User: The target is a response regulatory domain-containing protein from Alphaproteobacteria.

Target sequence: MSDVNIPAAGQAPDEDGAPAPVILPVILIAEDNDVNLKVLEHYLANFDCKAIVAKNGKDAVTLFNRNDVDLVLMDIMMPVMDGLEATRKIRSLERKRGGEKRTPIVAITAHVKPADQHVCINAGMNDYLSKPLKKGDLTRRMKIWAPHLRETPASPQGAA

Starting minibinder: MAEELTEAEIEKLSTGDDHPFIVQIFYERRGKKLPVENSIDFYEGLPPEEVEEYLRFLELIAKKADPRARRLAKSMIEVIREELEEKEEEEQ

Predicted structure:
């Protein structure tokens, strides 16, 4: 019996002794372009998730290292450190952590050429999205790579 | 399409949830060239019969592969089937 299980707390044990709090999936967005970032944030608003944002690959690696990230949306072309190099560093961090978790990394690219696909995969990315971003394409990848992600129900009244 | 995964296929899939290997194996089994784009949504352009063949392949992965690849295949099956249902409803 937990020593916080006080009789007066019987009505609140679900809050204290209930199933673990819902832990929102953490989505790391690495994107330096504010217009693209706003589009991504708008699409992600349809999901129960916490978005953390990096404006370059170096900050993406730092945020990844400091957070328990469930999915990375990684723009390839970024200043300071590009998405390919950031991915390699993230994979190196995962190996140092024992290699049991391999976080999904979805590339975001303006070009879908065979060479670009090959380079992304060799850097350790799992998937890719082409620009311009479409809601349906992102939603599909969120559902596949973050299957615990819950969509926020569209409010029947809140549609304005 | 073969009803079982080969040892080579199991070994490739044992690296986990790398989608490109799933698509690569699917095309190899059909004796076809890997498409220029090896994306997770490549199946959108396939005829319905080939989408069903892909779903059967994903079911095989979900049953026989290591846990990481199995989880990915299950997610993909769920999404593809939802999309097929939505398509059927739109056609009514």
């Amino acid at each position: 019996m937990s020593d916080v299980n006080i009789p007066a707390a019987g009505q609140a044990p679900d809050e204290d002794g209930a199933p673990a709090p819902v832990i929102l999936p953490v989505i790391l967005i690495a994107e330096d372009n504010d217009v693209n970032l706003k589009v991504l944030e708008h699409y992600l608003a349809n999901f129960d998730c916490k978005a953390i944002v990096a404006k370059n690959g170096k900050d993406a690696v730092t945020l990844f290292n400091r957070n328990d990230v469930d999915l990375v949306l990684m723009d390839i072309m970024m200043p300071v450190m590009d998405g390919l190099e950031a991915t390699r560093k993230i994979r190196s961090l995962e190996r140092k952590r024992g290699g049991e978790k391999r976080t999904p990394i979805v590339a975001i690219t303006a070009h879908v050429k065979p060479a670009d696909q090959h380079v992304c995969i060799n850097a350790g990315m799992n998937d890719y999205l082409s620009k311009p971003l479409k809601k349906g394409d992102l939603t599909r990848r969120m559902k596949i790579w973050a299957p615990h992600l819950r969509e926020t129900p569209a409010s029947p009244q809140g549609a304005a | 399409m073969a009803e079982e995964l080969t040892e080579a296929e199991i070994e490739k899939l044992s690296t986990g949830d790398d989608h490109p290997f799933i698509v690569q194996i699917f095309y190899e089994r059909r004796g076809k060239k890997l498409p220029v784009e090896n994306s997770i949504d490549f199946y959108e352009g396939l005829p319905p019969e080939e989408v069903e063949e892909y779903l059967r392949f994903l079911e095989l992965i979900a049953k026989k592969a290591d846990p990481r690849a199995r989880r990915l295949a299950k997610s993909m099956i769920e999404v593809i089937r939802e999309e097929l249902e939505e398509k059927e409803e739109e056609e009514q």

Reply: Every structure and binding effect discussed here is a computational prediction, not a measurement.

User: How would you describe the impact of the binder substitutions D17M+V79A on binding?

Reply: Strongly negative, most likely. In the parent, here the starting design, D17 grazes target R102, and V79 rests against target K143 and I144. Alanine could leave a gap there, but the mutant cannot be placed reliably, so the cause is uncertain.

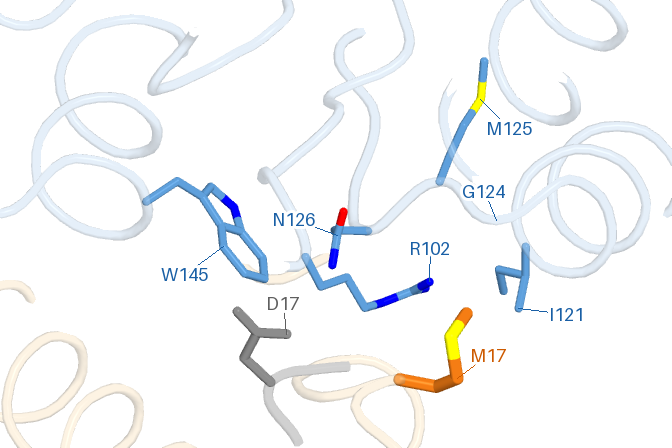
D17M overlaid on the parent's pose near target R102, N126 and W145, with the old side chain gray, the new orange and the target blue. The close-ups each come from a single predicted structure, whose polar contacts are dashed; the description keeps to bonds found in a majority of the models.

User: Does D41N+R68Y improve binding?

Reply: No, predicted binding is far worse. Binder D41 forms salt bridges with target R140 and R141, while binder R68 skims target G99, E100 and R102. Removing the acid's charge may be costly, though no dependable pose emerges to confirm it.

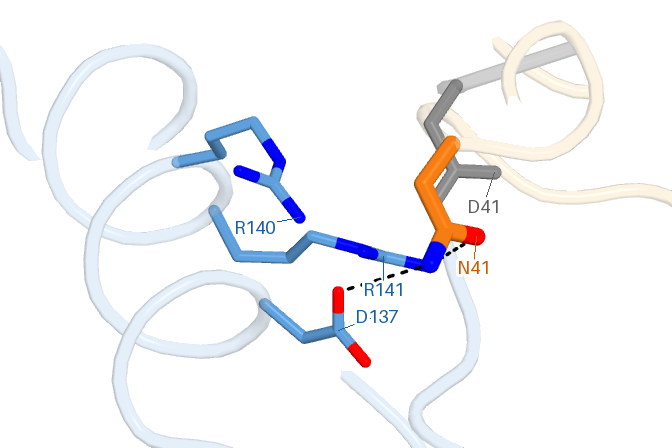
D41N with target D137, R140 and R141.

User: For D41L+L72F, which way does binding move?

Reply: Downward, in the prediction. L41 touches target R141 but cannot form either salt bridge, and binder Y43 loses its hydrogen bond to target R140. F72 keeps the contact with target W145 and adds I144, so the missing charge seems the likelier culprit.

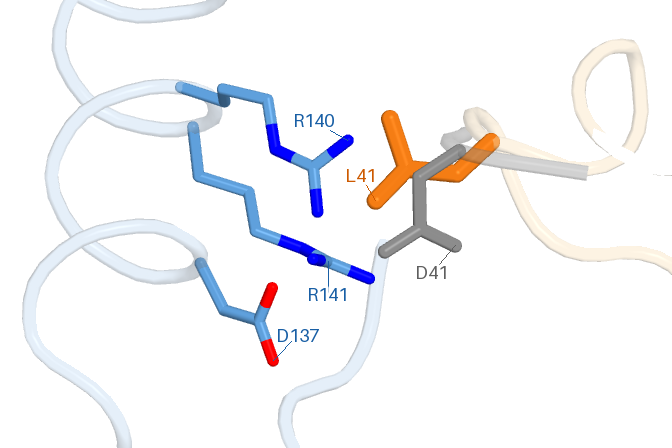
D41L with target D137, R140 and R141.

User: Does K12R+I61L lose or gain affinity relative to the parent?

Reply: Neither, as modelled. These conservative substitutions sit in the binder's first and third helices, and neither position engages the target consistently, before or after. The parent stays.

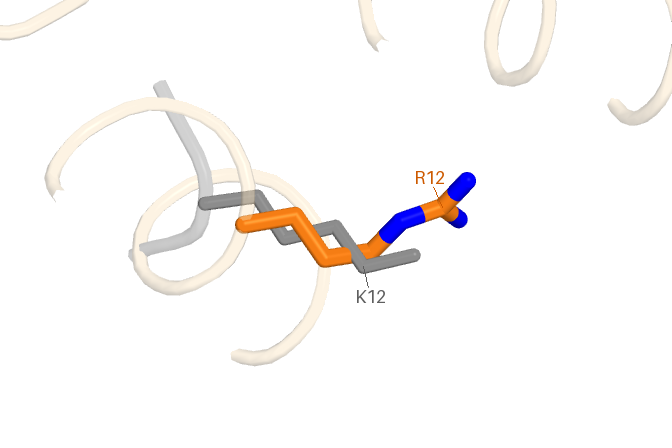
K12R, with no target residue close enough to draw.

User: What is the impact of D17S+D41N?

Reply: Negative, most likely. S17 loses the faint contact with target R102. N41 hydrogen-bonds to target R141 and the Y128 backbone, which apparently cannot replace the salt bridges. Binder I40 also moves from target R141, I144 and W145 toward I121 and Y128.

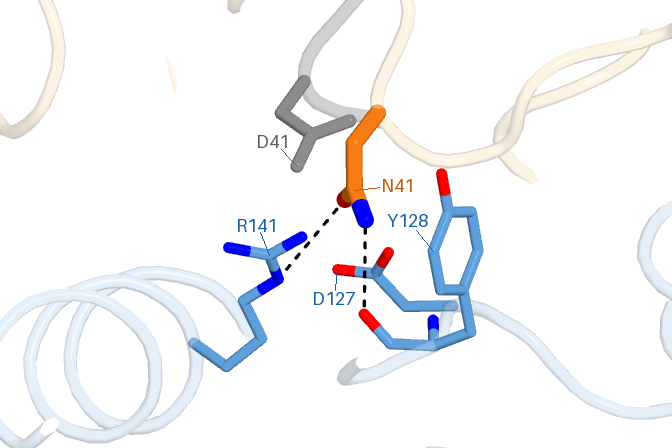
D41N near target D127, Y128 and R141, with the parent overlaid on the new pose.

User: Does R68E+L72M improve binding?

Reply: No, it is predicted to be much worse, with no trustworthy pose. The charge reversal could put an acid near target E100, while methionine replaces the leucine lying against target W145. Either could be responsible.

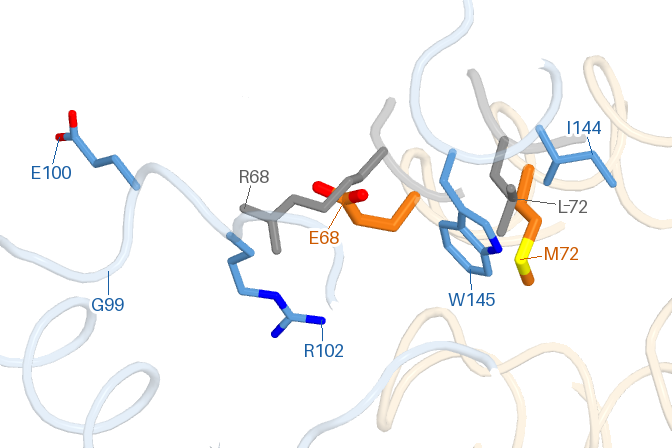
R68E and L72M with target G99, E100, R102, I144 and W145.

User: In which direction does D17T+V36M shift binding?

Reply: No real shift is predicted. T17 only brushes target R102, I121 and M125. M36 still meets target P114 but loses valine's backbone hydrogen bond to target Q117. Both loop positions seem tolerant of these substitutions, and the parent is kept.

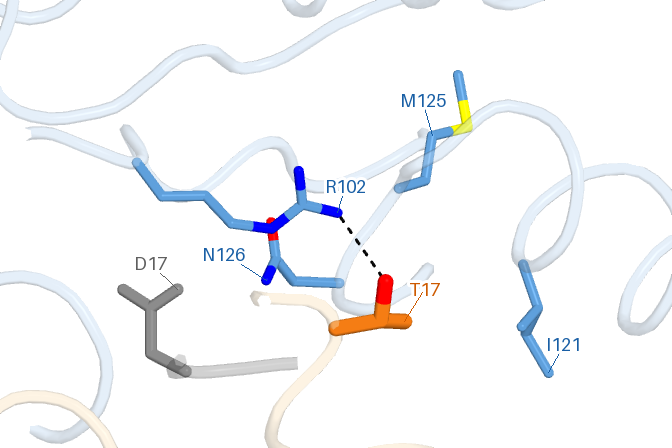
D17T near target R102, I121, M125 and N126, with the parent overlaid on the new pose.

User: Does V36D+E44L lose or gain affinity?

Reply: It gains predicted affinity and becomes the parent. D36 retains valine's contact with target P114 and backbone hydrogen bond to Q117. L44 still lies against target R140, without glutamate's salt bridge, and binder N38 loses its backbone hydrogen bond to target Q117. The contacts don't explain the gain, but they suggest the salt bridge from 44 is dispensable.

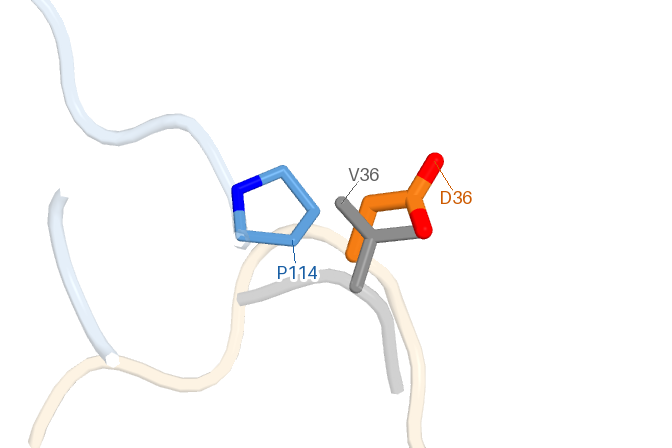
V36D with target P114.

User: How would you describe the effect of D18N+F21I?

Reply: Positive, most likely, and this mutant is carried forward. Position 18 trades a glancing contact with target N126 for one with I121, while 21, in the second helix, has no consistent partner either way. Binder D17 now reaches target W145, so the benefit may come indirectly from the loop settling differently.

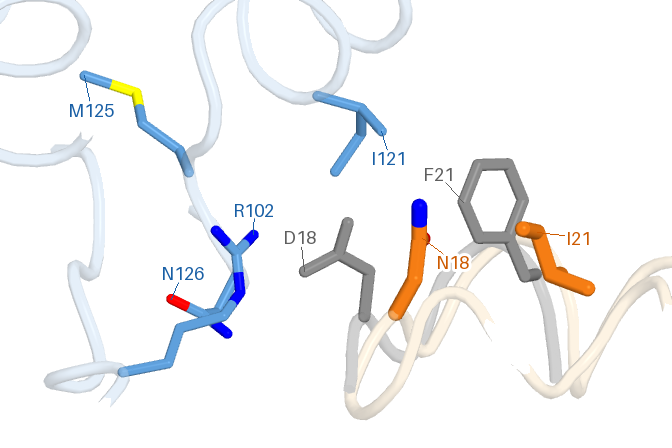
D18N and F21I with target R102, I121, M125 and N126.

User: Does P20M+S75A improve binding?

Reply: No, computed binding worsens. M20 touches target I121, just as proline does. A75, in the fourth helix, stays against target I144 but lacks the hydroxyl that hydrogen-bonds to its backbone, a plausible reason for the decline.

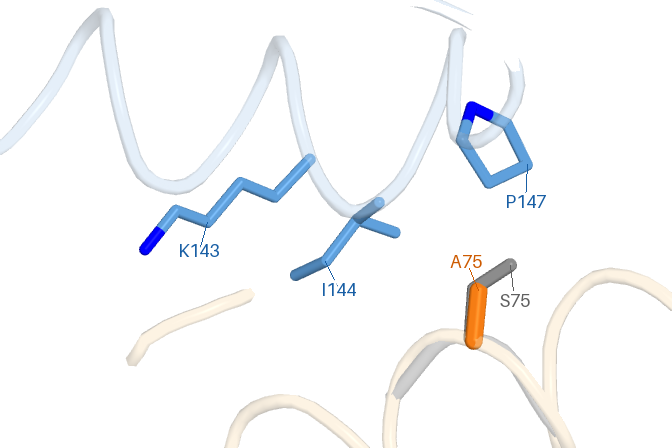
S75A with target K143, I144 and P147.

User: Which way does binding go with N38Q+I40R?

Reply: Neither way, by the prediction, so the parent stands. Q38 exchanges a hydrogen bond to target Q117 for contact with V112 and S130. R40 leaves target D127, I144 and W145 and hydrogen-bonds to Y128. Binder N18 and H19 gain hydrogen bonds to the target backbone at M125 and N126, perhaps offsetting the losses.

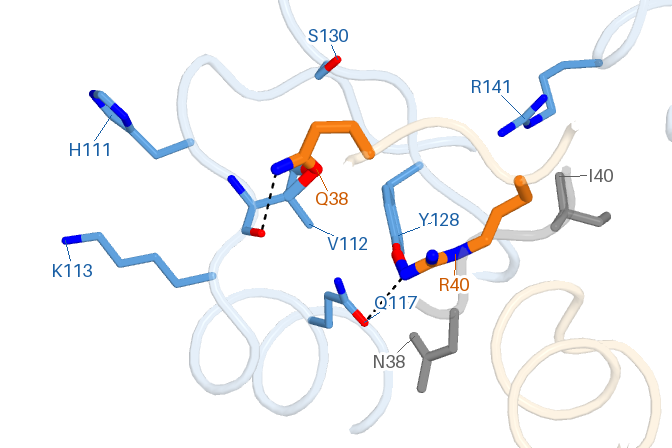
N38Q and I40R with target V112, Q117, Y128, S130 and R141.

User: Does D17L+I40M lose or gain affinity?

Reply: It loses affinity in the model. In this parent, binder D17 forms a salt bridge with target R102, hydrogen-bonds to N126 and touches W145. Leucine keeps only the backbone hydrogen bond to N126. M40 preserves contact with target I144 and W145, so losing the now well-engaged aspartate probably matters more.

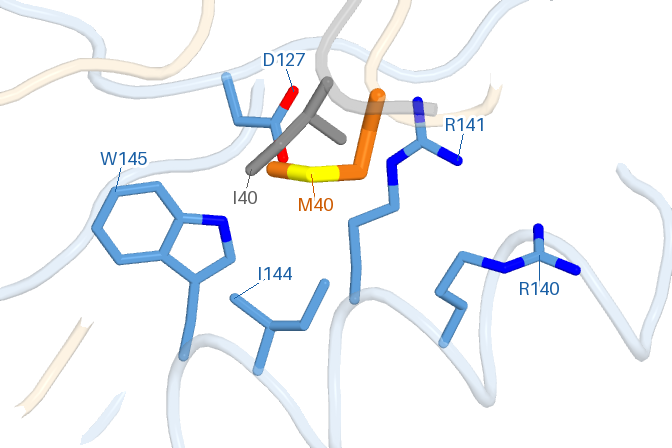
I40M with target D127, R140, R141, I144 and W145.

User: What impact does I40K+L44Q have?

Reply: Negligible, most likely, and it is not retained. K40 gives up isoleucine's contacts with target D127, I144 and W145, while Q44 lies more closely against target R140. The pose shifts, bringing binder P20 onto target D127 and Y128, which may compensate.

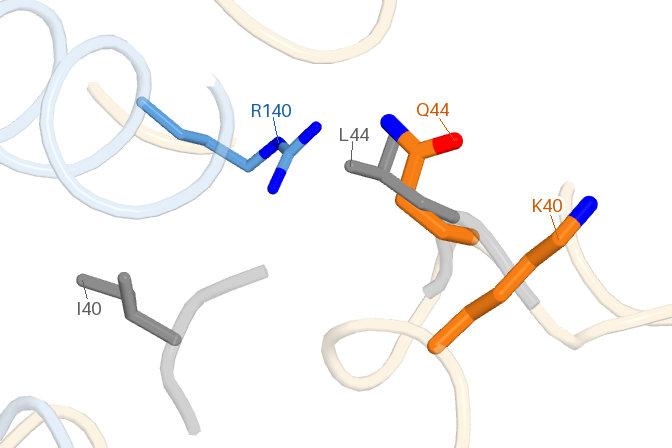
I40K and L44Q with target R140, the parent overlaid on the new pose.

User: Does R68M+E82T improve binding?

Reply: No, predicted binding drops. M68 stays beside target R102 but loses arginine's hydrogen bond to the target G99 backbone. T82, shorter and uncharged, forfeits the salt bridge with target K143. Either loss on the fourth helix could contribute.

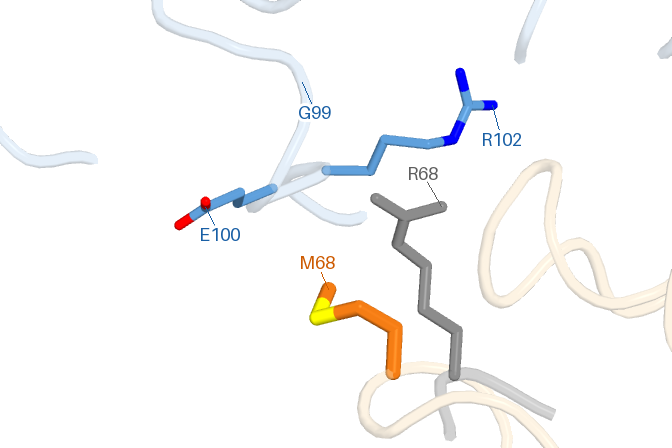
R68M with target G99, E100 and R102.

User: For R68G+M76K, what is the direction of any change?

Reply: Downward: modelled binding deteriorates. G68 has no side chain to reach target G99 or R102. K76 still touches target I144, but brings a charge near a hydrophobic residue, which probably suits it less than methionine.

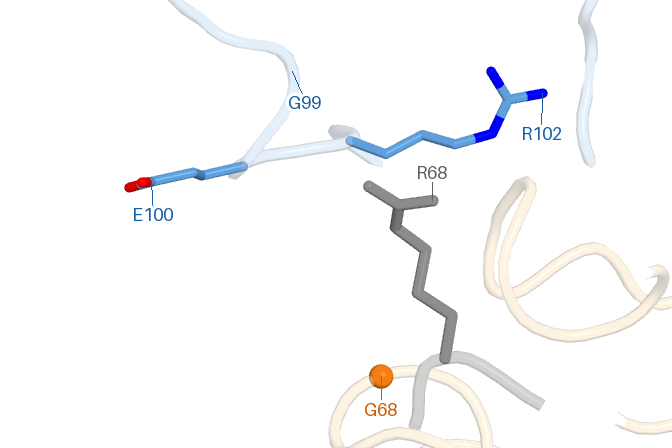
R68G with target G99, E100 and R102.

User: Does P20M+D41E lose or gain affinity?

Reply: It gains a great deal of predicted affinity and replaces the parent. Where proline touches only target I121, M20 spreads across Q117, C120, I121, D127 and Y128. E41 keeps the salt bridges with target R140 and R141 and also lies along R140, though it remains near the like-charged D137. Binder N18 and H19 gain hydrogen bonds to the target backbone. Since P20M alongside S75A fares worse and makes no such spread, its value may depend on context, and neither substitution earns sole credit.

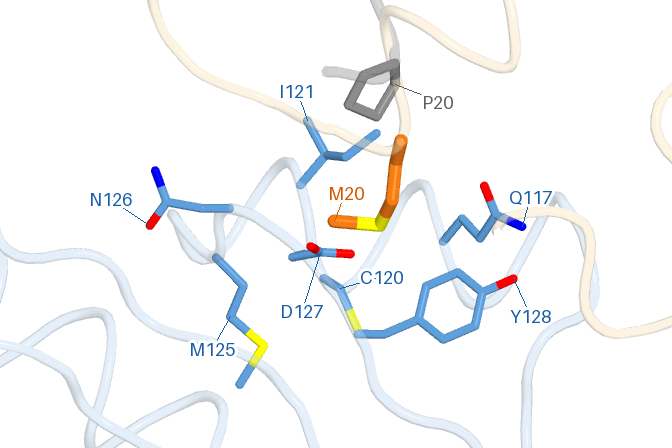
P20M with target Q117, C120, I121, D127 and Y128.

User: Which design is best overall, and what does this target want?

Reply: That last mutant is best, carrying D18N+P20M+F21I+V36D+D41E+E44L, and is predicted to bind far better than the start.

Final sequence: MAEELTEAEIEKLSTGDNHMIIVQIFYERRGKKLPDENSIEFYLGLPPEEVEEYLRFLELIAKKADPRARRLAKSMIEVIREELEEKEEEEQ

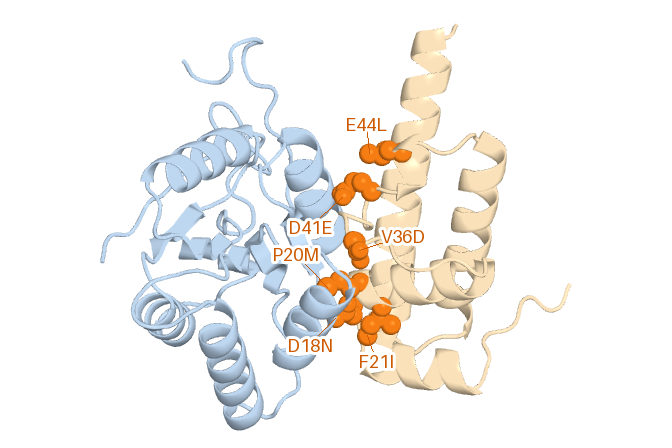
The final complex, with the target pale blue, the binder pale orange and the substituted side chains as orange spheres.

The predictions favor an acid at binder 41, facing target R140 and R141, with binder E82 and E83 pairing with target K143 and R140. They favor hydrophobic side chains at binder 72 and 76, against target W145 and I144, and a hydroxyl at 75 for the I144 backbone. Binder V79 rests against target R140 and K143.

Elsewhere, the favored arrangement has binder M20 covering the patch around target C120, I121 and Y128. Binder residues 17 to 19 hydrogen-bond along target M125 to D127, with D17 also pairing with R102, and binder N38 and S39 hydrogen-bond to target Y128. Binder 36, 40 and 44 appear more permissive.

The predictions argue against neutralizing 41, replacing R68 or removing the hydroxyl at 75, although each warning rests on paired substitutions.